# Fitting two helices to a surface of strands and loops

How can a small helical protein hold on to a surface built mostly of β-strands? Where the strands display aromatic and aliphatic side chains, it must cover them without crowding, while leaving nearby polar groups either a partner or access to water. The target here is acyloxyacyl hydrolase from Reinekea blandensis, and the binder is a 63-residue miniprotein with two helices joined by a loop.

Target sequence: MLIICLQAQAWDREPAIAASVVSLLVWNPMQLNGVGFDQMSDHDFDRTRMLWLWGFDDSIKEWGWLTLEGHLELGFGQTTPTPPDVSIGLTPILEWTVERGPWRGFVETGLGAHYLTRTTHEDRDLSTHFQFGETLGAGARYKNLQLSLRFQHLSNGDIVKPNNGYNFYGIALKFWY

Starting binder: SELQAKIAILKAILYAMSDNLDENEEIITDSDELSEEEKDALKAFIAASHAIIDTKLDELDQA

Predicted starting complex, target first:
């Protein structure tokens, strides 16, 4: 596959450039460190995403009982109800982790970029395909399985009005290997 | 064994991701808001993701 050729063509179109950069990032790190899904809601909107996960380090910083870790989360999925909207998002996640035996408890934060295929959902006017995503959550990991409750706020950052956005709340389940 | 259980769970997730990619490709193809260039870029992402998933599934078959 000639991702470089596809990226060169897409460089002439700003929205396609964002999608091509995400595609290149996924392709270049050939070694996934984990996979997952999330299921989140904002009123009647339900979003289900499959997640691709890359860990950068075992830890960014350690303070004895507290560890700062990071990973990159790429989410791809759809928001219902009708008409369905496809979304792709890339979020660097920071986890503040405490470890006890085989389990880890954590708080996660992230700031990422999301591309949504629709700019309007029923009474929600997003104004742009591109949205910033702010993630805050808390959860636990046992061996290879990780579960969190998350809040994710999507907005265009008031670059274009109106900026109605989303306030998604739900769960994320991750399996790392 | 624990390893076999981990492989089975991971394979199930990877197959679900592959199915989800196919569903999202249909939605992208039918979109009235995306340009053809945007559709092509997202479909390229879908193709690259299938390749990564297939590679991982092959690795798991040899584990």
């Amino acid at each position: 596959m000639l991702i470089i050729c596809l990226q060169a063509q897409a460089w002439d179109r700003e929205p396609a450039i964002a999608a091509s950069v995400v595609s290149l990032l996924v392709w270049n790190p050939m070694q996934l460190n984990g996979v997952g899904f999330d299921q989140m809601s904002d009123h009647d909107f339900d979003r289900t995403r499959m997640l691709w996960l890359w860990g950068f380090d075992d830890s960014i910083k350690e303070w004895g009982w507290l560890t700062l870790e990071g990973h990159l989360e790429l989410g791809f999925g759809q928001t219902t109800p009708t008409p369905p909207d496809v979304s792709i998002g890339l979020t660097p996640i920071l986890e503040w982790t405490v470890e006890r035996g085989p389990w880890r408890g954590f708080v996660e934060t992230g700031l990422g970029a999301h591309y949504l295929t629709r700019t309007t959902h029923e009474d929600r006017d997003l104004s742009t395909h591109f949205q910033f995503g702010e993630t805050l959550g808390a959860g636990a990991r046992y061996k290879n399985l990780q579960l969190s409750l998350r809040f994710q706020h999507l907005s265009n950052g008031d670059i274009v009005k109106p900026n109605n956005g989303y306030n998604f709340y739900g769960i994320a389940l991750k399996f790392w290997y | 064994s624990e390893l076999q259980a981990k492989i089975a769970i991971l394979k199930a997730i990877l197959y679900a991701m592959s199915d989800n990619l196919d569903e999202n490709e249909e939605i992208i193809t039918d979109s009235d808001e995306l340009s053809e260039e945007e559709k092509d870029a997202l479909k390229a992402f879908i193709a690259a993701s299938h390749a990564i998933i297939d590679t991982k599934l092959d690795e798991l078959d040899q584990a």

All structures here are computer models, and all binding outcomes are predictions drawn from them, not measurements. Each variant is compared with its parent, the best design up to that point. Replacements always refer to the binder.

## The loop and the first helix

What does L34F do in the binder's loop? It is predicted to weaken binding. The parent's leucine rests against target T117, whereas the variant cannot be placed on the target with confidence. A rigid ring may fit poorly here, though no reliable contacts are available to show it. The leucine stays.

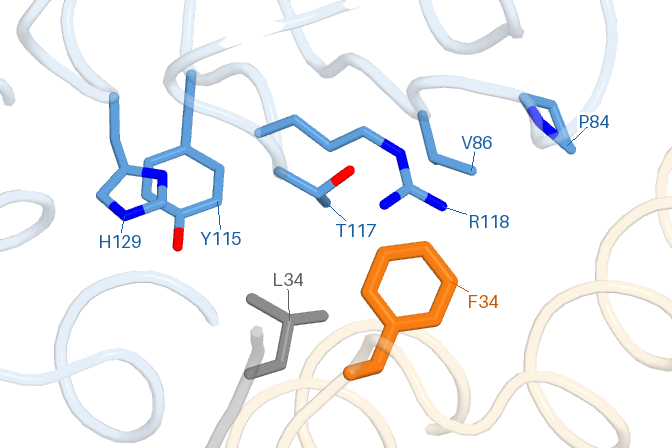
L34F near target Y115, T117 and R118, with the old side chain in gray, the new one in orange and target residues in blue. Here and below, any dashes link polar atoms that lie close in one sampled model; a bond that most other predictions lack is treated as absent in the text.

How does N24K, in the first helix, compare? Predicted binding is essentially unchanged. Asparagine lies against target F76, G77 and V86. Lysine keeps the first two, gives up V86 and forms a hydrogen bond with target Q78, while binder E23 loses its own bond to Q78. These exchanges may cancel, and the parent is kept.

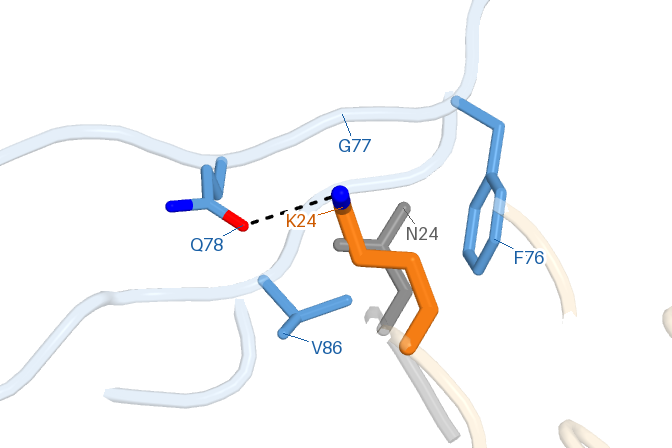
N24K beside target F76, G77, Q78 and V86.

What follows from M17I in the same helix? It is predicted to leave binding about where it was. Isoleucine preserves methionine's contacts with target V35, M50 and W52 and adds F37, while binder N24 slips off target G77. This greasy patch seems to accept either side chain, and methionine remains.

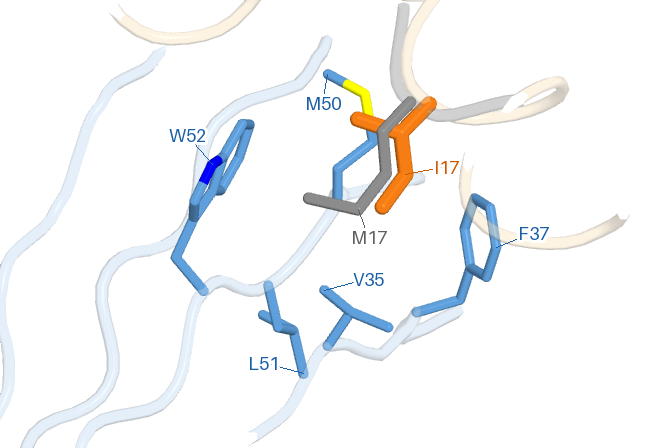
M17I among target V35, F37, M50 and W52.

## Contacts along both helices

What happens with I9W+K56Y, one replacement in each helix? The pair is predicted to diminish binding. In the parent, binder I9 meets target F175 and binder K56 lies along target Y177. The variant has no dependable modeled arrangement. Aromatic neighbors evidently do not guarantee a fit for added rings, but neither replacement can be blamed individually, and both are dropped.

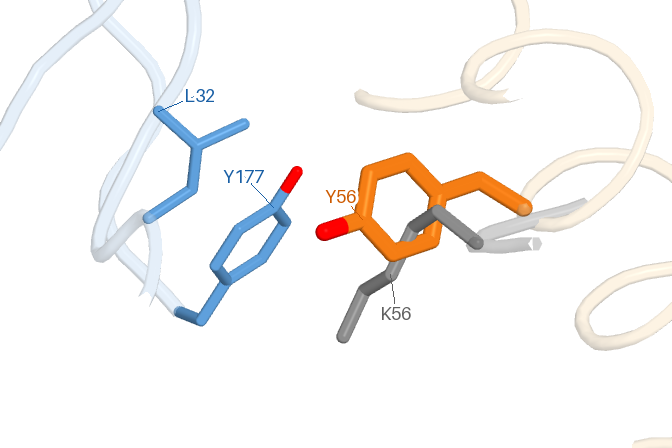
K56Y near target L32 and Y177.

How does N24S fare in the first helix? This replacement is predicted to strengthen binding. Serine keeps target F76 and V86, leaves G77 and hydrogen-bonds to Q78. In the loop, binder E33 gains a hydrogen bond to target T119.

Lysine also bonded to Q78 without a net benefit, so that bond alone is an incomplete explanation. Serine may help by supplying it from a compact side chain that lets the helix settle. This variant becomes the parent.

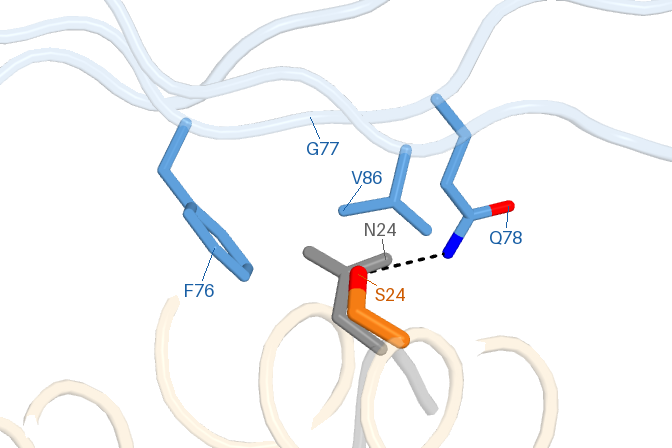
N24S with target F76, G77, Q78 and V86.

What is the effect of A48M in the second helix? It is predicted to weaken binding sharply. Alanine has no consistent contact with the target, yet methionine leaves the complex without a trustworthy model. The contacts do not explain this, although the longer chain might disturb the binder's fold or its approach. Alanine is retained.

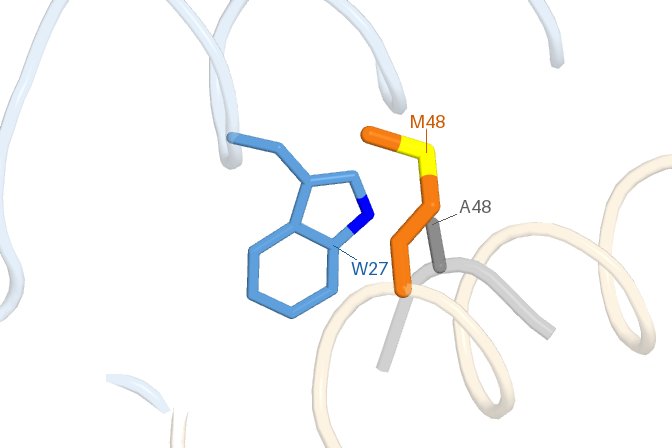
A48M near target W27, with the variant laid onto the parent's pose.

What about M17V+I28T, both in the first helix? A large loss of binding is predicted. The parent's M17 covers target V35, M50 and W52, and its I28 touches target V86; the variant's placement is too uncertain to read. Both replacements remove nonpolar surface, and threonine adds a hydroxyl, which could undermine the packing. Their separate effects are unknown, and neither is kept.

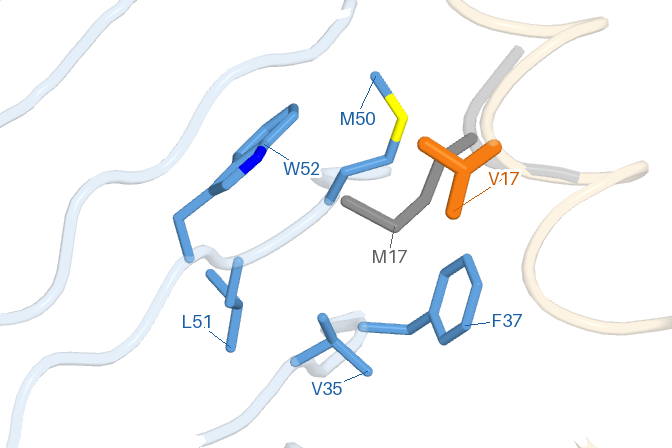
M17V near target V35, F37, M50 and W52.

Where does E23Q+L42F leave the design? Together, these replacements are predicted to boost binding. Position 23, in the first helix, only grazes target Q78 before and after, though it loses its negative charge. In the second helix, L42 scarcely reaches target T117, whereas F42 nestles against F76, I88, Y115 and T117.

Filling that largely nonpolar space is a plausible reason for the gain, but the ring is not tested apart from E23Q. Both pass into the new parent.

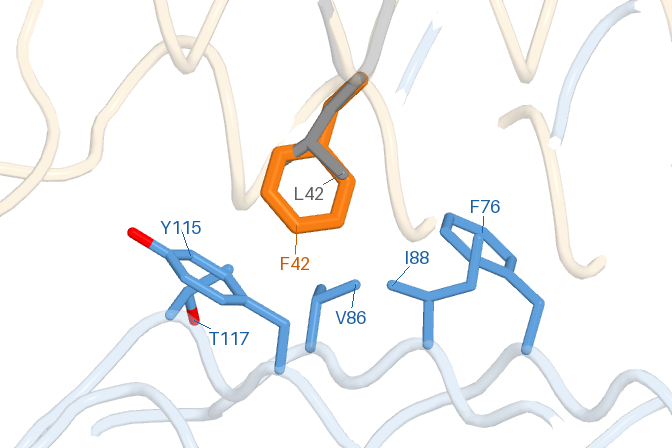
L42F among target F76, I88, Y115 and T117.

How does the first helix respond to L10Y+I13L? The combination is predicted to diminish binding. Tyrosine keeps leucine's contacts with target F175 and Y177 and adds a hydrogen bond to the backbone of W176. Position 13 retains target V35 and picks up F175. Elsewhere, binder I52 gains target P29, while binder K6 stops packing against target N144.

These mostly added contacts do not account for the decline. The parent stands.

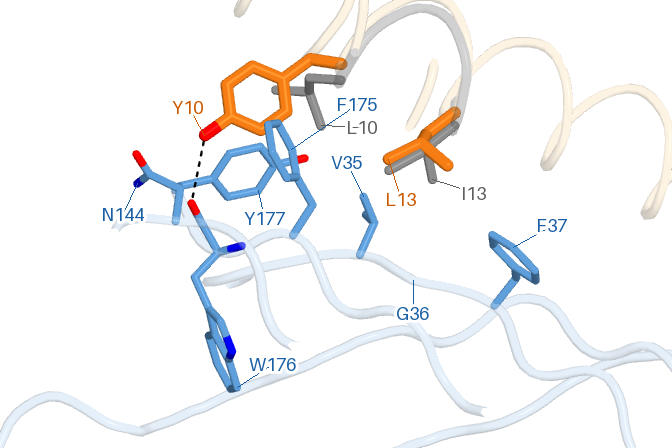
L10Y+I13L near target V35, F175, W176 and Y177.

What comes of Q23D+F42W? Little difference in binding is predicted. Aspartate, like glutamine, only brushes target Q78, while tryptophan keeps all of phenylalanine's partners and adds target V86. Binder A16 gains target F37, and binder N20 trades packing on target M50 for hydrogen bonds to Q78 and the T48 backbone. Binder K6 and L21 lose target F175 and W52, respectively.

The larger ring appears to fit, but the pair offers no net advantage and is not adopted.

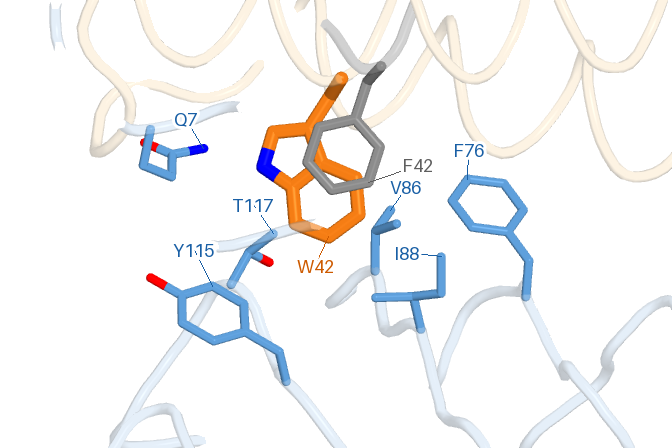
F42W among target F76, V86, I88, Y115 and T117.

What does S49M+K56M do in the second helix? It is predicted to diminish binding greatly. Position 49 still touches target W52, and position 56 keeps target Y177 while adding L32. However, binder F45 loses target W52 and binder K6 loses target F175.

Extra bulk at 49 could displace the helix, or losing the charge at 56 could matter; the pair cannot separate these possibilities. Serine and lysine stay.

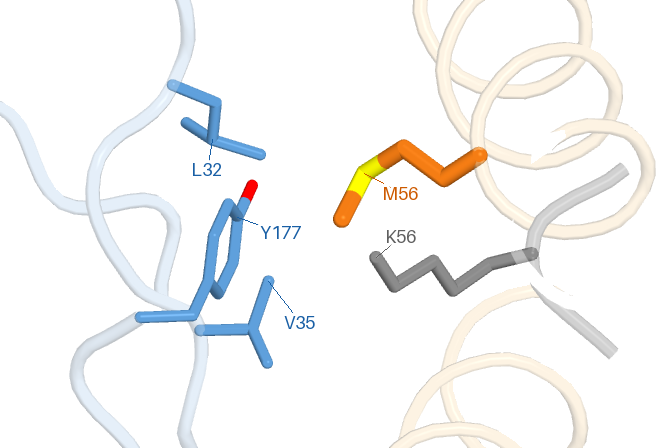
K56M near target L32, V35 and Y177.

## Either side of the binder's loop

How does I27D, late in the first helix, affect the design? Binding is predicted to weaken. Isoleucine contacts target Q78, P84 and V86, while aspartate keeps only the last two, and binder D32 loses its salt bridge to target R118. Proline and valine offer a carboxylate little in return for the water it sheds, which probably contributes. Isoleucine is retained.

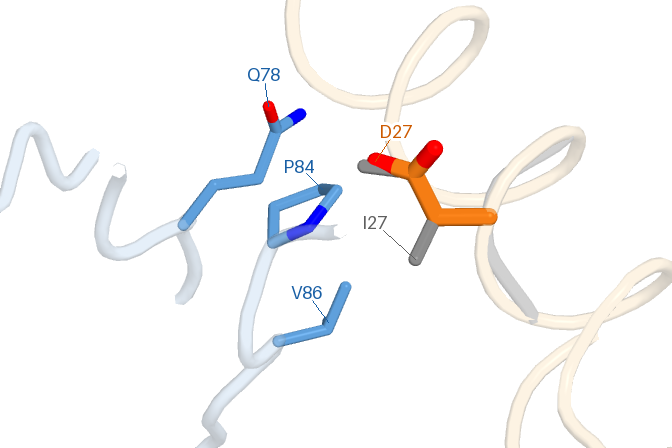
I27D beside target Q78, P84 and V86.

And E37D, early in the second helix? Predicted binding holds roughly steady. Neither acidic side chain makes a lasting target contact, although binder A16 gains one with target M50. Shortening a side chain outside the interface while keeping its charge seems to matter little. The parent is unchanged.

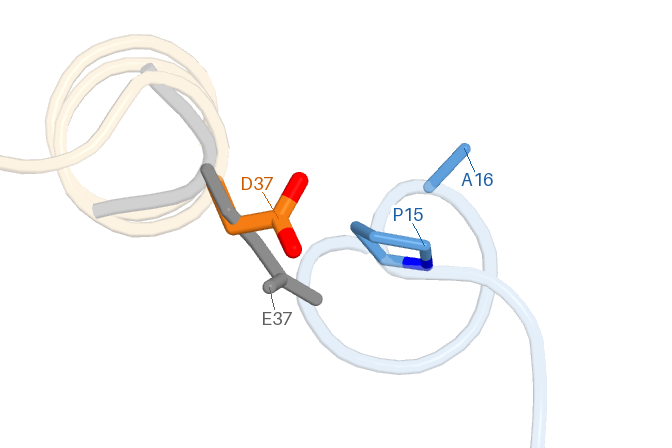
E37D near target P15 and A16.

## The first helix opposite target M50

What results from Q4E+N20F? The pair is predicted to neither strengthen nor weaken binding appreciably. Position 4 stays clear of the target. N20 touches target M50, whereas F20 spreads across T48, M50, F76, G77 and Q78.

Binder S35 gains a hydrogen bond to target E14, but binder E38 now presses against that same acidic residue, bringing like charges together. Binder S24 also loses target V86, and the salt bridge from binder D32 to target R118 disappears. These costs may offset the ring's broader coverage, and the parent is kept.

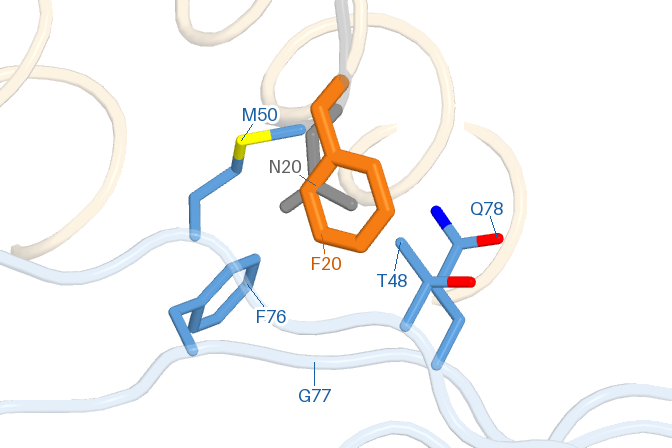
N20F near target T48, M50, F76 and Q78.

How does N20L+S31N compare? This variant is predicted to strengthen binding. Leucine extends asparagine's contact with target M50 to F37, R49 and Q78. Binder I13, A16 and M17 also engage target F37, while binder K6, L21 and S24 lose target F175, W52 and V86, respectively. In the loop, position 31 goes from skimming target T117 to skimming T117 and R118.

A nonpolar cluster around target F37 may explain the gain, though S31N could contribute. Both replacements are carried forward.

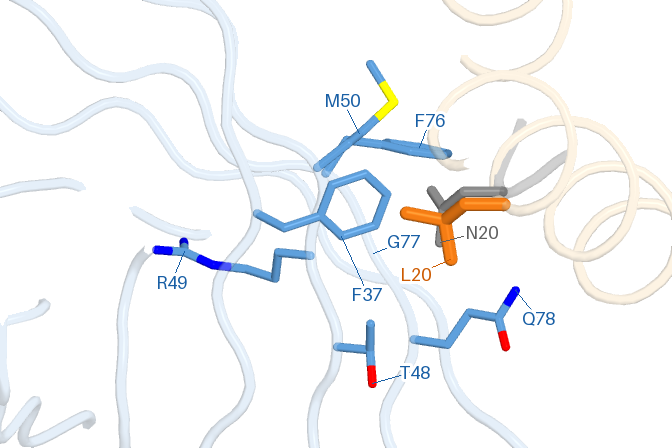
N20L among target F37, R49, M50 and Q78.

What does L20E then do? It is predicted to diminish binding. Glutamate keeps target R49 and M50 and hydrogen-bonds to the M50 backbone, but loses F37 and Q78 and forms no salt bridge with R49. Binder I52 gains target P29. Meanwhile, binder F45 and S49 lose their packing and hydrogen bond, respectively, with target W52, and binder E33 loses its bond to the target's T119 backbone.

A charge seems a poor substitute for leucine's nonpolar surface here, so L20 stays.

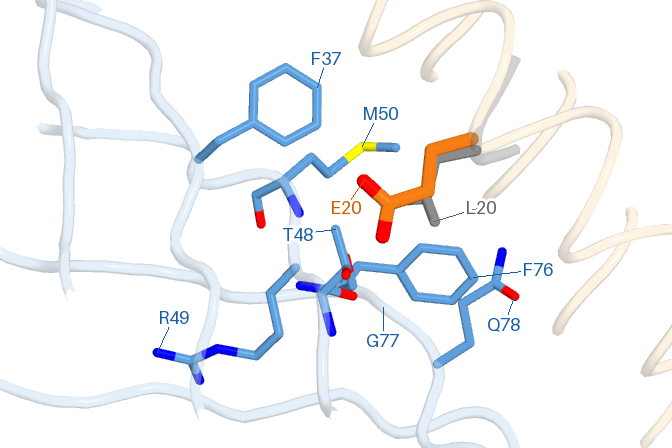
L20E near target F37, R49, M50 and Q78.

## What this target wants from a binder

The best design overall carries N20L+E23Q+S24S's neighbors in the first helix and loop alongside one change in the second helix; written against the start, it is N20L+E23Q+S24 from N24S, with S31N and L42F. Its modeled interface is confident, and it is predicted to bind far more strongly than the starting design.

Final binder: SELQAKIAILKAILYAMSDLLDQSEEIITDNDELSEEEKDAFKAFIAASHAIIDTKLDELDQA

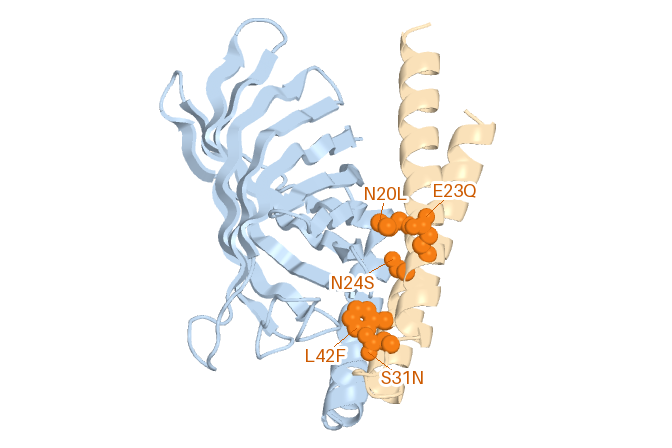
The whole final complex, with the target in pale blue, the binder in pale orange and side chains that differ from the start as orange spheres.

The predictions favor a continuous nonpolar face over the target's strands. Binder I9, L10 and I13 cover target F175, while binder I13, A16, M17 and L20 gather around target F37. Binder L21, F42, F45 and I46 meet target F76, and binder I27 and I28 cover target V86. Position 17 accepts methionine or isoleucine, and the favored designs carry leucine at 20 and an aromatic ring at 42, each introduced with a second replacement.

Among polar residues, the models favor small serines at binder 24 and 49, bonding to target Q78 and W52. At the margins, binder E2 pairs with target K143, binder D32 and E33 with target R118, and binder E38 with target Y115, although these residues are never varied.

The predictions argue against acidic side chains at binder 20 and 27, phenylalanine at 34 and methionine at 48. They also discourage shrinking 17 and 28 together, and the paired replacements tried at 9 and 56, 10 and 13, and 49 and 56. Overall, they favor side chains whose size and polarity suit their surroundings, since added contacts alone often bring no predicted gain.